User: How does this nanobody sit on its target, a Ruminococcus SMI1/KNR4 family protein?

Target: MNKVIELIQQRSYGAYRLCPPLEEPQLSQAMTMLPNDLLEILKVSNGILELMTHPKANDGKPFVIGSILYPFDEIVSQTKVFNELYAVEGIVFAGNGAGGYFVIRPDGNIYLYEYVGEEGEYYAEDIIGYISKHYG

Starting design: QVQLQESGGGLVQAGGSLRLSCVASGRTFEDDWMVWFRQAPGKERKFVAAINPVRINYAESVKGRFTISRDNAKNTVHLQMNSLKPEDTAVYYCHSYNQRTRELYWGKGTQVTVSS

Modelled complex:
């Protein structure tokens, strides 16, 4: 099992849901675009959803509240928007819900970009570190 | 005793704005998920928006129109609702849950009515 997915499973006090694996022809495109650790996640699950369960909502069944990690098509579209707004090289794999972008830069580290025209802030060394801040 | 109290509801015309507040007492909620749900007549409660210390999530139907925010000093969560539509008419509920303890709390709600 992928280490990132194991960490999400271990630390989630809420629920999460895996998606079908990324498949051709998008898989070949992802192999040319994405850093390897993100690619390996998408080969298992093309995006990871965040769930909540609440006794007074959805008949007590889990419901989606957001994305933990974007699927490939969202990575592509969000990265395009980010590059246009910030003119910074990097791959967007998640957001903070308030217009912030979580970005893997060429150095392999993860940065948070919240305000156009400002420098990104170092957030984590890798996706494991990113998940550790979000879940614990 | 832990309590959540919603306020700020009312009657507004389509295209208008309202700001909801949820004041929590009995303990601090700075580490909690704070969540807004809404319930239209005859329907189940639906997720609207959620905030914790590091991230925010919105239902697709409200993205770009609603903004959730938190004031930890006042132990209060707000929901700014802009560009309101008749389908936003509902009782809006604030709830909290703590990730470590799994404690859940639920307010009594505030009515929002959006007229055509």
């Amino acid at each position: 099992m992928n280490k990132v997915i194991e960490l999400i499973q271990q630390r989630s006090y809420g629920a999460y849901r895996l998606c079908p694996p990324l498949e051709e022809p998008q898989l070949s495109q992802a192999m040319t675009m994405l850093p390897n650790d993100l690619l390996e996640i998408l080969k298992v699950s093309n995006g990871i959803l965040e769930l909540m369960t609440h006794p007074k909502a959805n008949d007590g069944k889990p419901f989606v509240i957001g994305s933990i990690l974007y699927p490939f098509d969202e990575i592509v579209s969000q990265t395009k928007v980010f590059n246009e707004l910030y003119a910074v090289e990097g791959i967007v794999f998640a957001g903070n819900g308030a217009g912030g972008y979580f970005v893997i830069r060429p150095d392999g580290n993860i940065y948070l970009y919240e305000y156009v025209g400002e420098e990104g802030e170092y957030y984590a060394e890798d996706i494991i570190g990113y998940i550790s801040k979000h879940y614990g | 005793q832990v309590q959540l109290q919603e306020s700020g509801g009312g009657l507004v015309q389509a295209g208008g704005s309202l700001r909801l507040s949820c004041v929590a007492s009995g303990r601090t909620f700075e580490d909690d998920w704070m969540v807004w749900f809404r319930q239209a007549p005859g329907k189940e409660r639906k997720f609207v928006a959620a905030i914790n210390p590091v991230r925010i999530n919105y239902a697709e139907s409200v993205k770009g129109r609603f903004t959730i925010s938190r004031d930890n000093a006042k132990n209060t969560v707000h929901l700014q609702m802009n560009s309101l539509k008749p389908e936003d008419t509902a009782v809006y509920y604030c709830h909290s849950y703590n990730q470590r303890t799994r404690e859940l709390y639920w307010g009594k709600g505030t009515q929002v009515t959006v007229s055509s």

Reply: Numbering each chain sequentially, the nanobody's CDR2 meets target E50, N96 and H134, while CDR3 reaches target Y13, H54 and P55. Framework F37 and F47 rest against target F63. All structures and binding effects here are model predictions, not experimental findings.

User: Up, down or flat: how does Q99R affect binding?

Reply: Sharply down, by prediction. Q99 in CDR3 lies against target Y13. The arginine variant has no reliable pose, so contacts cannot explain the drop.

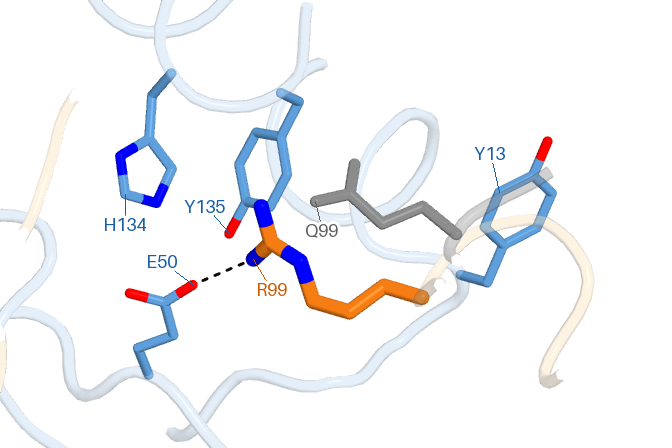
Q99R near target Y13 and E50, with the old side chain gray, the new one orange and target residues blue. Only one of the repeated predictions is pictured each time, with dashes for its possible hydrogen bonds; a bond that most other predictions lack is treated as absent in the text.

User: Evaluate R55Y, I56F and L104A together.

Reply: Predicted affinity falls steeply, and the pose becomes uncertain. In CDR2, R55 forms a salt bridge with target E50 and I56 touches target G97; in CDR3, L104 touches target P55. Losing the charge may matter, but no change is isolated.

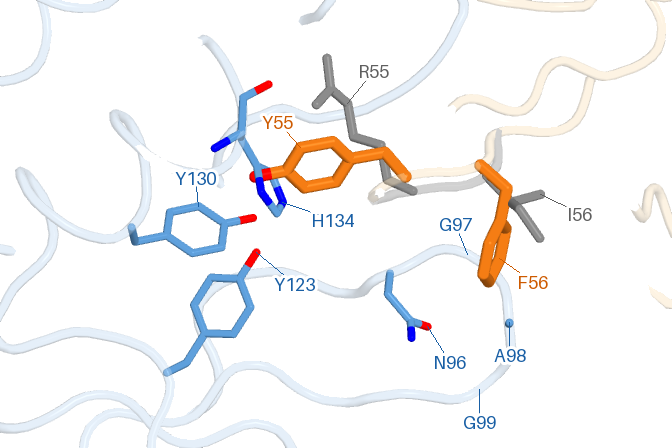
R55Y and I56F overlaid on the earlier pose, near target N96, G97 and H134.

User: Is W33N a gain-of-affinity change?

Reply: No, predicted affinity drops greatly. W33 in CDR1 only grazes target E50 and I65, yet asparagine leaves no dependable pose. Perhaps the large ring supports the binding surface.

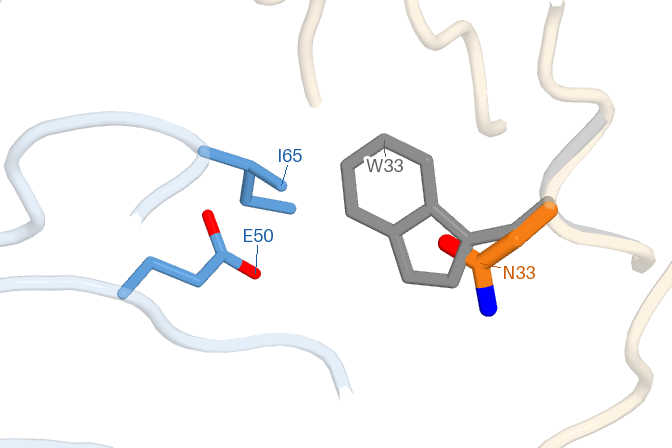
W33N overlaid on the earlier pose, near target E50 and I65.

User: Up, down or flat for R55M alone?

Reply: Far down in the model, with placement unresolved. Besides pairing with target E50, R55 hydrogen-bonds to the target's H134 backbone and lies against its Y135. Methionine is long but uncharged, suggesting that arginine's charged tip matters.

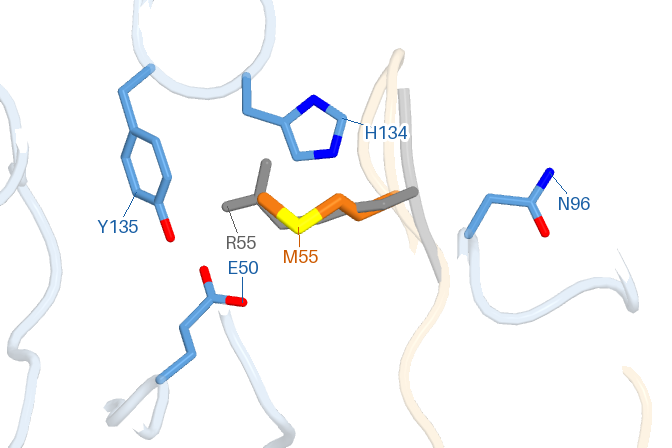
R55M overlaid on the earlier pose, near target E50, H134 and Y135.

User: What is the effect of I56E?

Reply: Expected affinity decreases greatly, without a trustworthy pose. I56 bonds backbone to backbone with target N96, which glutamate could also do. A negative charge may be unwelcome beside this uncharged loop.

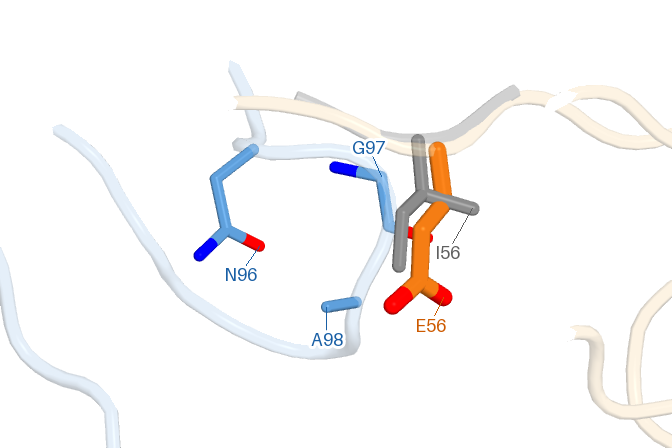
I56E beside target N96, G97 and A98.

User: Do I56T, N57R and Q99R together gain affinity?

Reply: Yes, predicted affinity improves, and this becomes the working design. T56 keeps the bond to target N96 and adds hydrogen bonds to the target's G97 and A98 backbone. R57 retains asparagine's contact with target I65, adding a salt bridge to target E50 and hydrogen bonds to the target's S67 backbone and Y135.

R99 still touches target Y13, but also pairs with target E50 and bonds to the target's L51 backbone. Binder R100 now meets that tyrosine too. Since Q99R loses alone, context evidently matters, though no single change can take the credit.

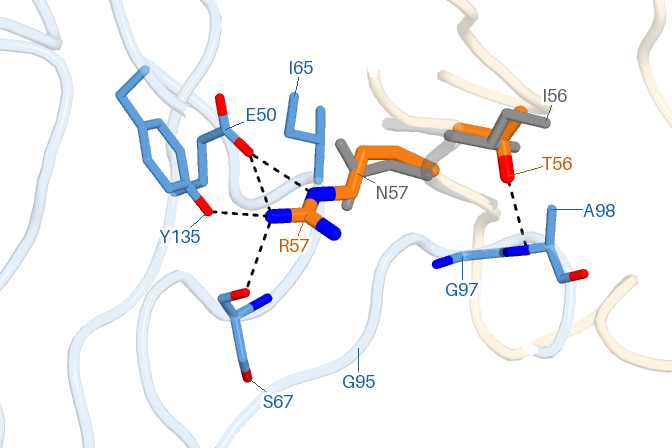
N57R and I56T near target E50, S67, G97, A98 and Y135.

User: Up, down or flat for R55L, T56N and R100Y?

Reply: Down, the model predicts. L55 loses the salt bridge to target E50, and N56 loses threonine's bonds to target G97 and A98. Y100 leaves target Y13 to bond with the backbone of target Y135 and G136. Unchanged R99 also lets go of target E50, so a thinner charge network may contribute.

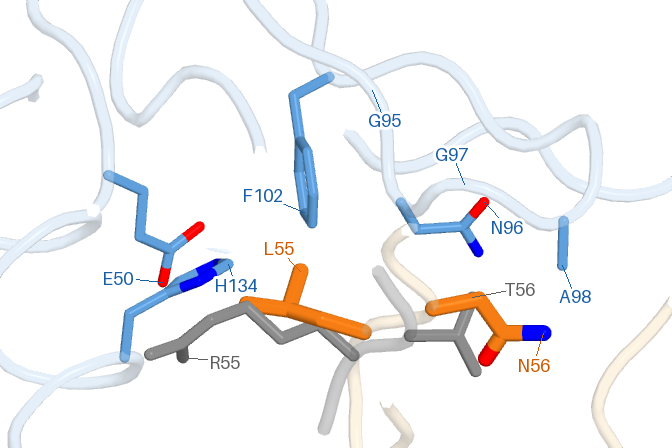
R55L and T56N near target E50, N96, G97 and H134.

User: Evaluate L104F.

Reply: There is no discernible effect on predicted affinity, so L104 stays. Both side chains rest on target H54 and P55, which seem to accept either hydrophobic shape.

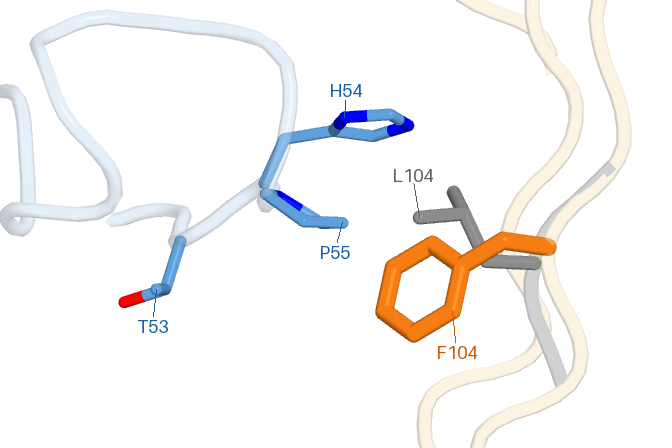
L104F beside target T53, H54 and P55.

User: Is combining W33T, Y58L and L104H a gain?

Reply: No, computed affinity falls heavily, and no convincing pose emerges. In the working design W33 covers target M52 and I65, Y58 in CDR2 skims target I65 and G97, and L104 meets target H54 and P55. Losing tryptophan's hydrophobic surface would fit the W33N result, but the other changes could contribute.

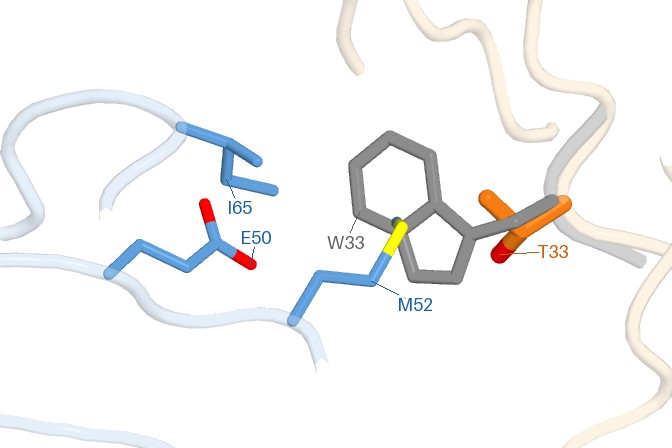
W33T overlaid on the earlier pose, near target E50, M52 and I65.

User: Up, down or flat for Y58M?

Reply: Down, by prediction. Both residues only brush target I65 and G97, so the contacts don't explain it.

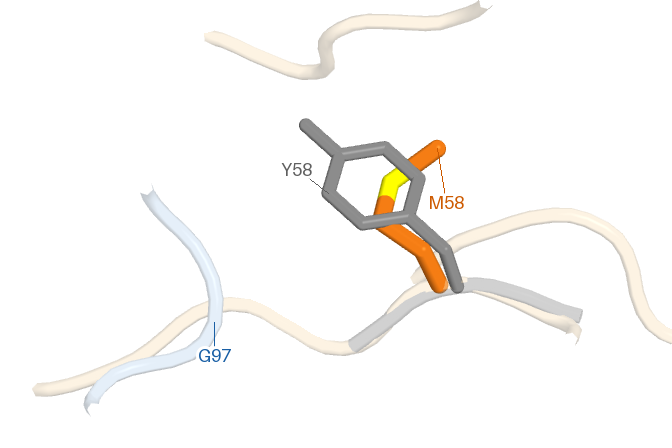
Y58M near target G97.

User: How do V54E, R57N and R100L affect affinity?

Reply: Predicted affinity decreases sharply, with the pose in doubt. V54 in CDR2 touches target H134, R57 pairs with target E50, and R100 touches target Y13. Removing two positive charges and adding a negative one plausibly suits this site poorly.

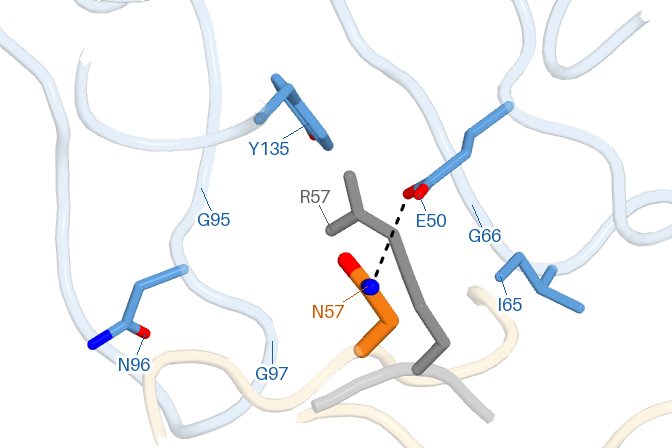
R57N near target E50, I65 and Y135.

User: Does R57M alone gain affinity?

Reply: No, modelled affinity is much lower and placement is unreliable. Methionine might still cover target I65, but cannot reproduce arginine's bonds to target E50, S67 and Y135. This design appears to depend on that polar network.

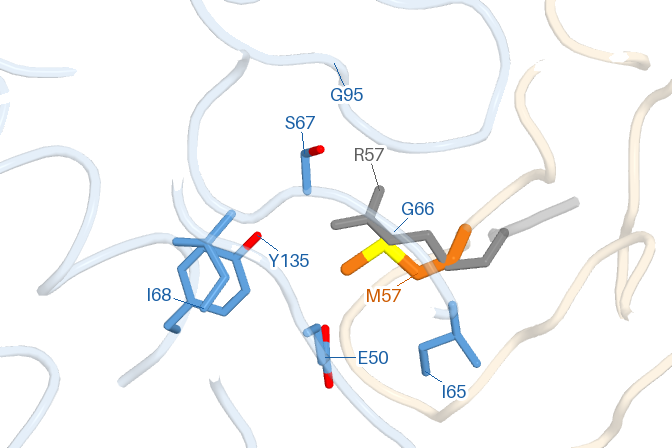
R57M near target E50, I65, S67 and Y135.

User: Up, down or flat for V54L?

Reply: Up in the prediction, and L54 joins the working design. Like valine, it rests against target H134. Its longer hydrophobic side chain may fit that ring better, though it gains no new partner.

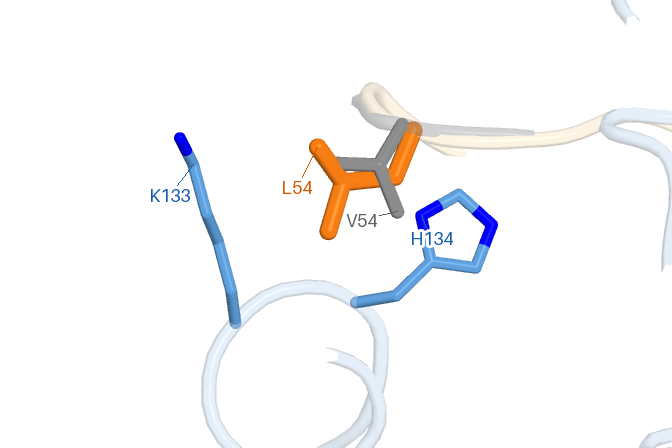
V54L beside target K133 and H134.

User: Evaluate L54E, T56I and R57N.

Reply: Expected affinity drops steeply, with no settled pose. These changes put a charge where leucine meets target H134, remove threonine's hydroxyl near target G97, and take away an arginine paired with target E50. The last echoes R57M, but their shares are unknown.

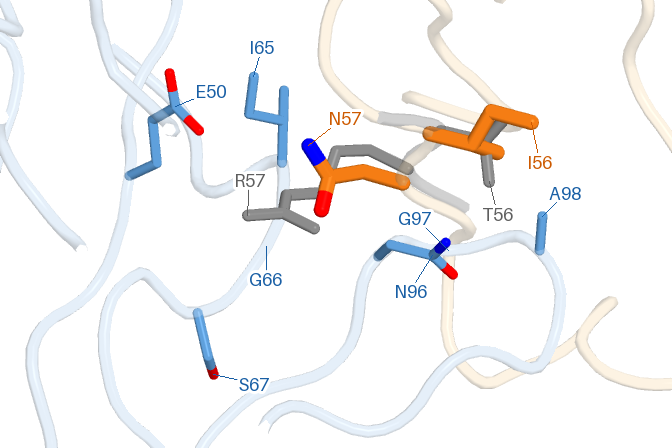
R57N and T56I near target E50, S67, N96 and G97.

User: Are L54W, T56H and H95L together a gain?

Reply: No, they reduce predicted affinity. W54 keeps target H134 and reaches target G136. H56 retains the backbone bond to target N96 but loses the hydrogen bond to target G97. In CDR3, H95 hydrogen-bonds to target H54 and touches target K56, whereas L95 makes no lasting contact. The lost bonds may outweigh the added packing.

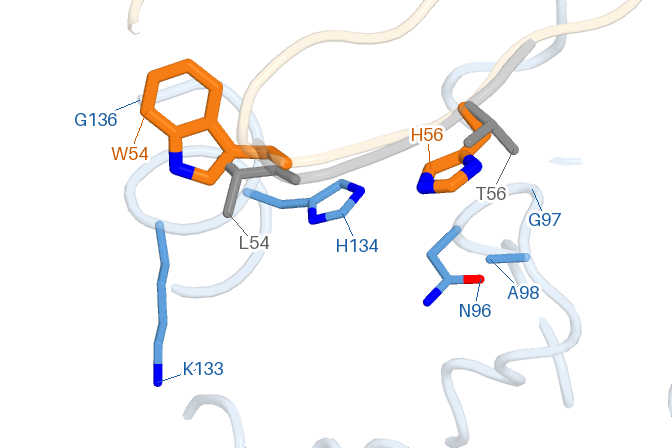
T56H and L54W near target N96, G97, H134 and G136.

User: Up, down or flat for Y58M with L54 present?

Reply: Down again in the model. Methionine grazes target I65 and loses tyrosine's faint touch on target G97, while binder R99 picks up target S12. These shifts explain little; tyrosine may help shape the nanobody itself.

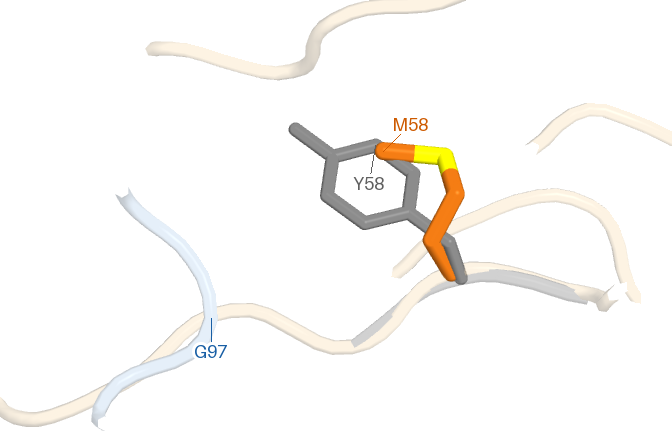
Y58M beside target G97.

User: Which design is best overall?

Reply: The one carrying V54L, I56T, N57R and Q99R. Its predicted binding is far better than the starting design's, with moderate confidence in the interface.

Final design: QVQLQESGGGLVQAGGSLRLSCVASGRTFEDDWMVWFRQAPGKERKFVAAINPLRTRYAESVKGRFTISRDNAKNTVHLQMNSLKPEDTAVYYCHSYNRRTRELYWGKGTQVTVSS

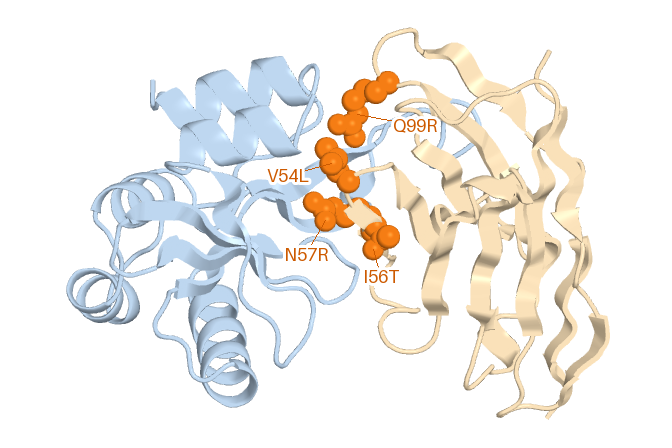
The final complex, with the target pale blue, the binder pale orange and the changed side chains as orange spheres.

User: What does this target want from a binder?

Reply: The predictions favor positive charge around target E50, supplied by binder R55 and R57, with R99 joining in that setting. They favor leucine at binder position 54 against target H134, and small, polar T56 along the target's N96–G97 backbone, although threonine's benefit is never isolated.

Binder W33, V35, F37 and F47 provide hydrophobic cover across target M52, F63 and I65. Binder H95 bonds to target H54, beside which position 104 accepts leucine or phenylalanine.

The predictions argue against neutralizing binder R55 or R57, placing glutamate at position 56 and possibly 54, shrinking W33, or replacing Y58 with methionine, even though that tyrosine hardly meets the target.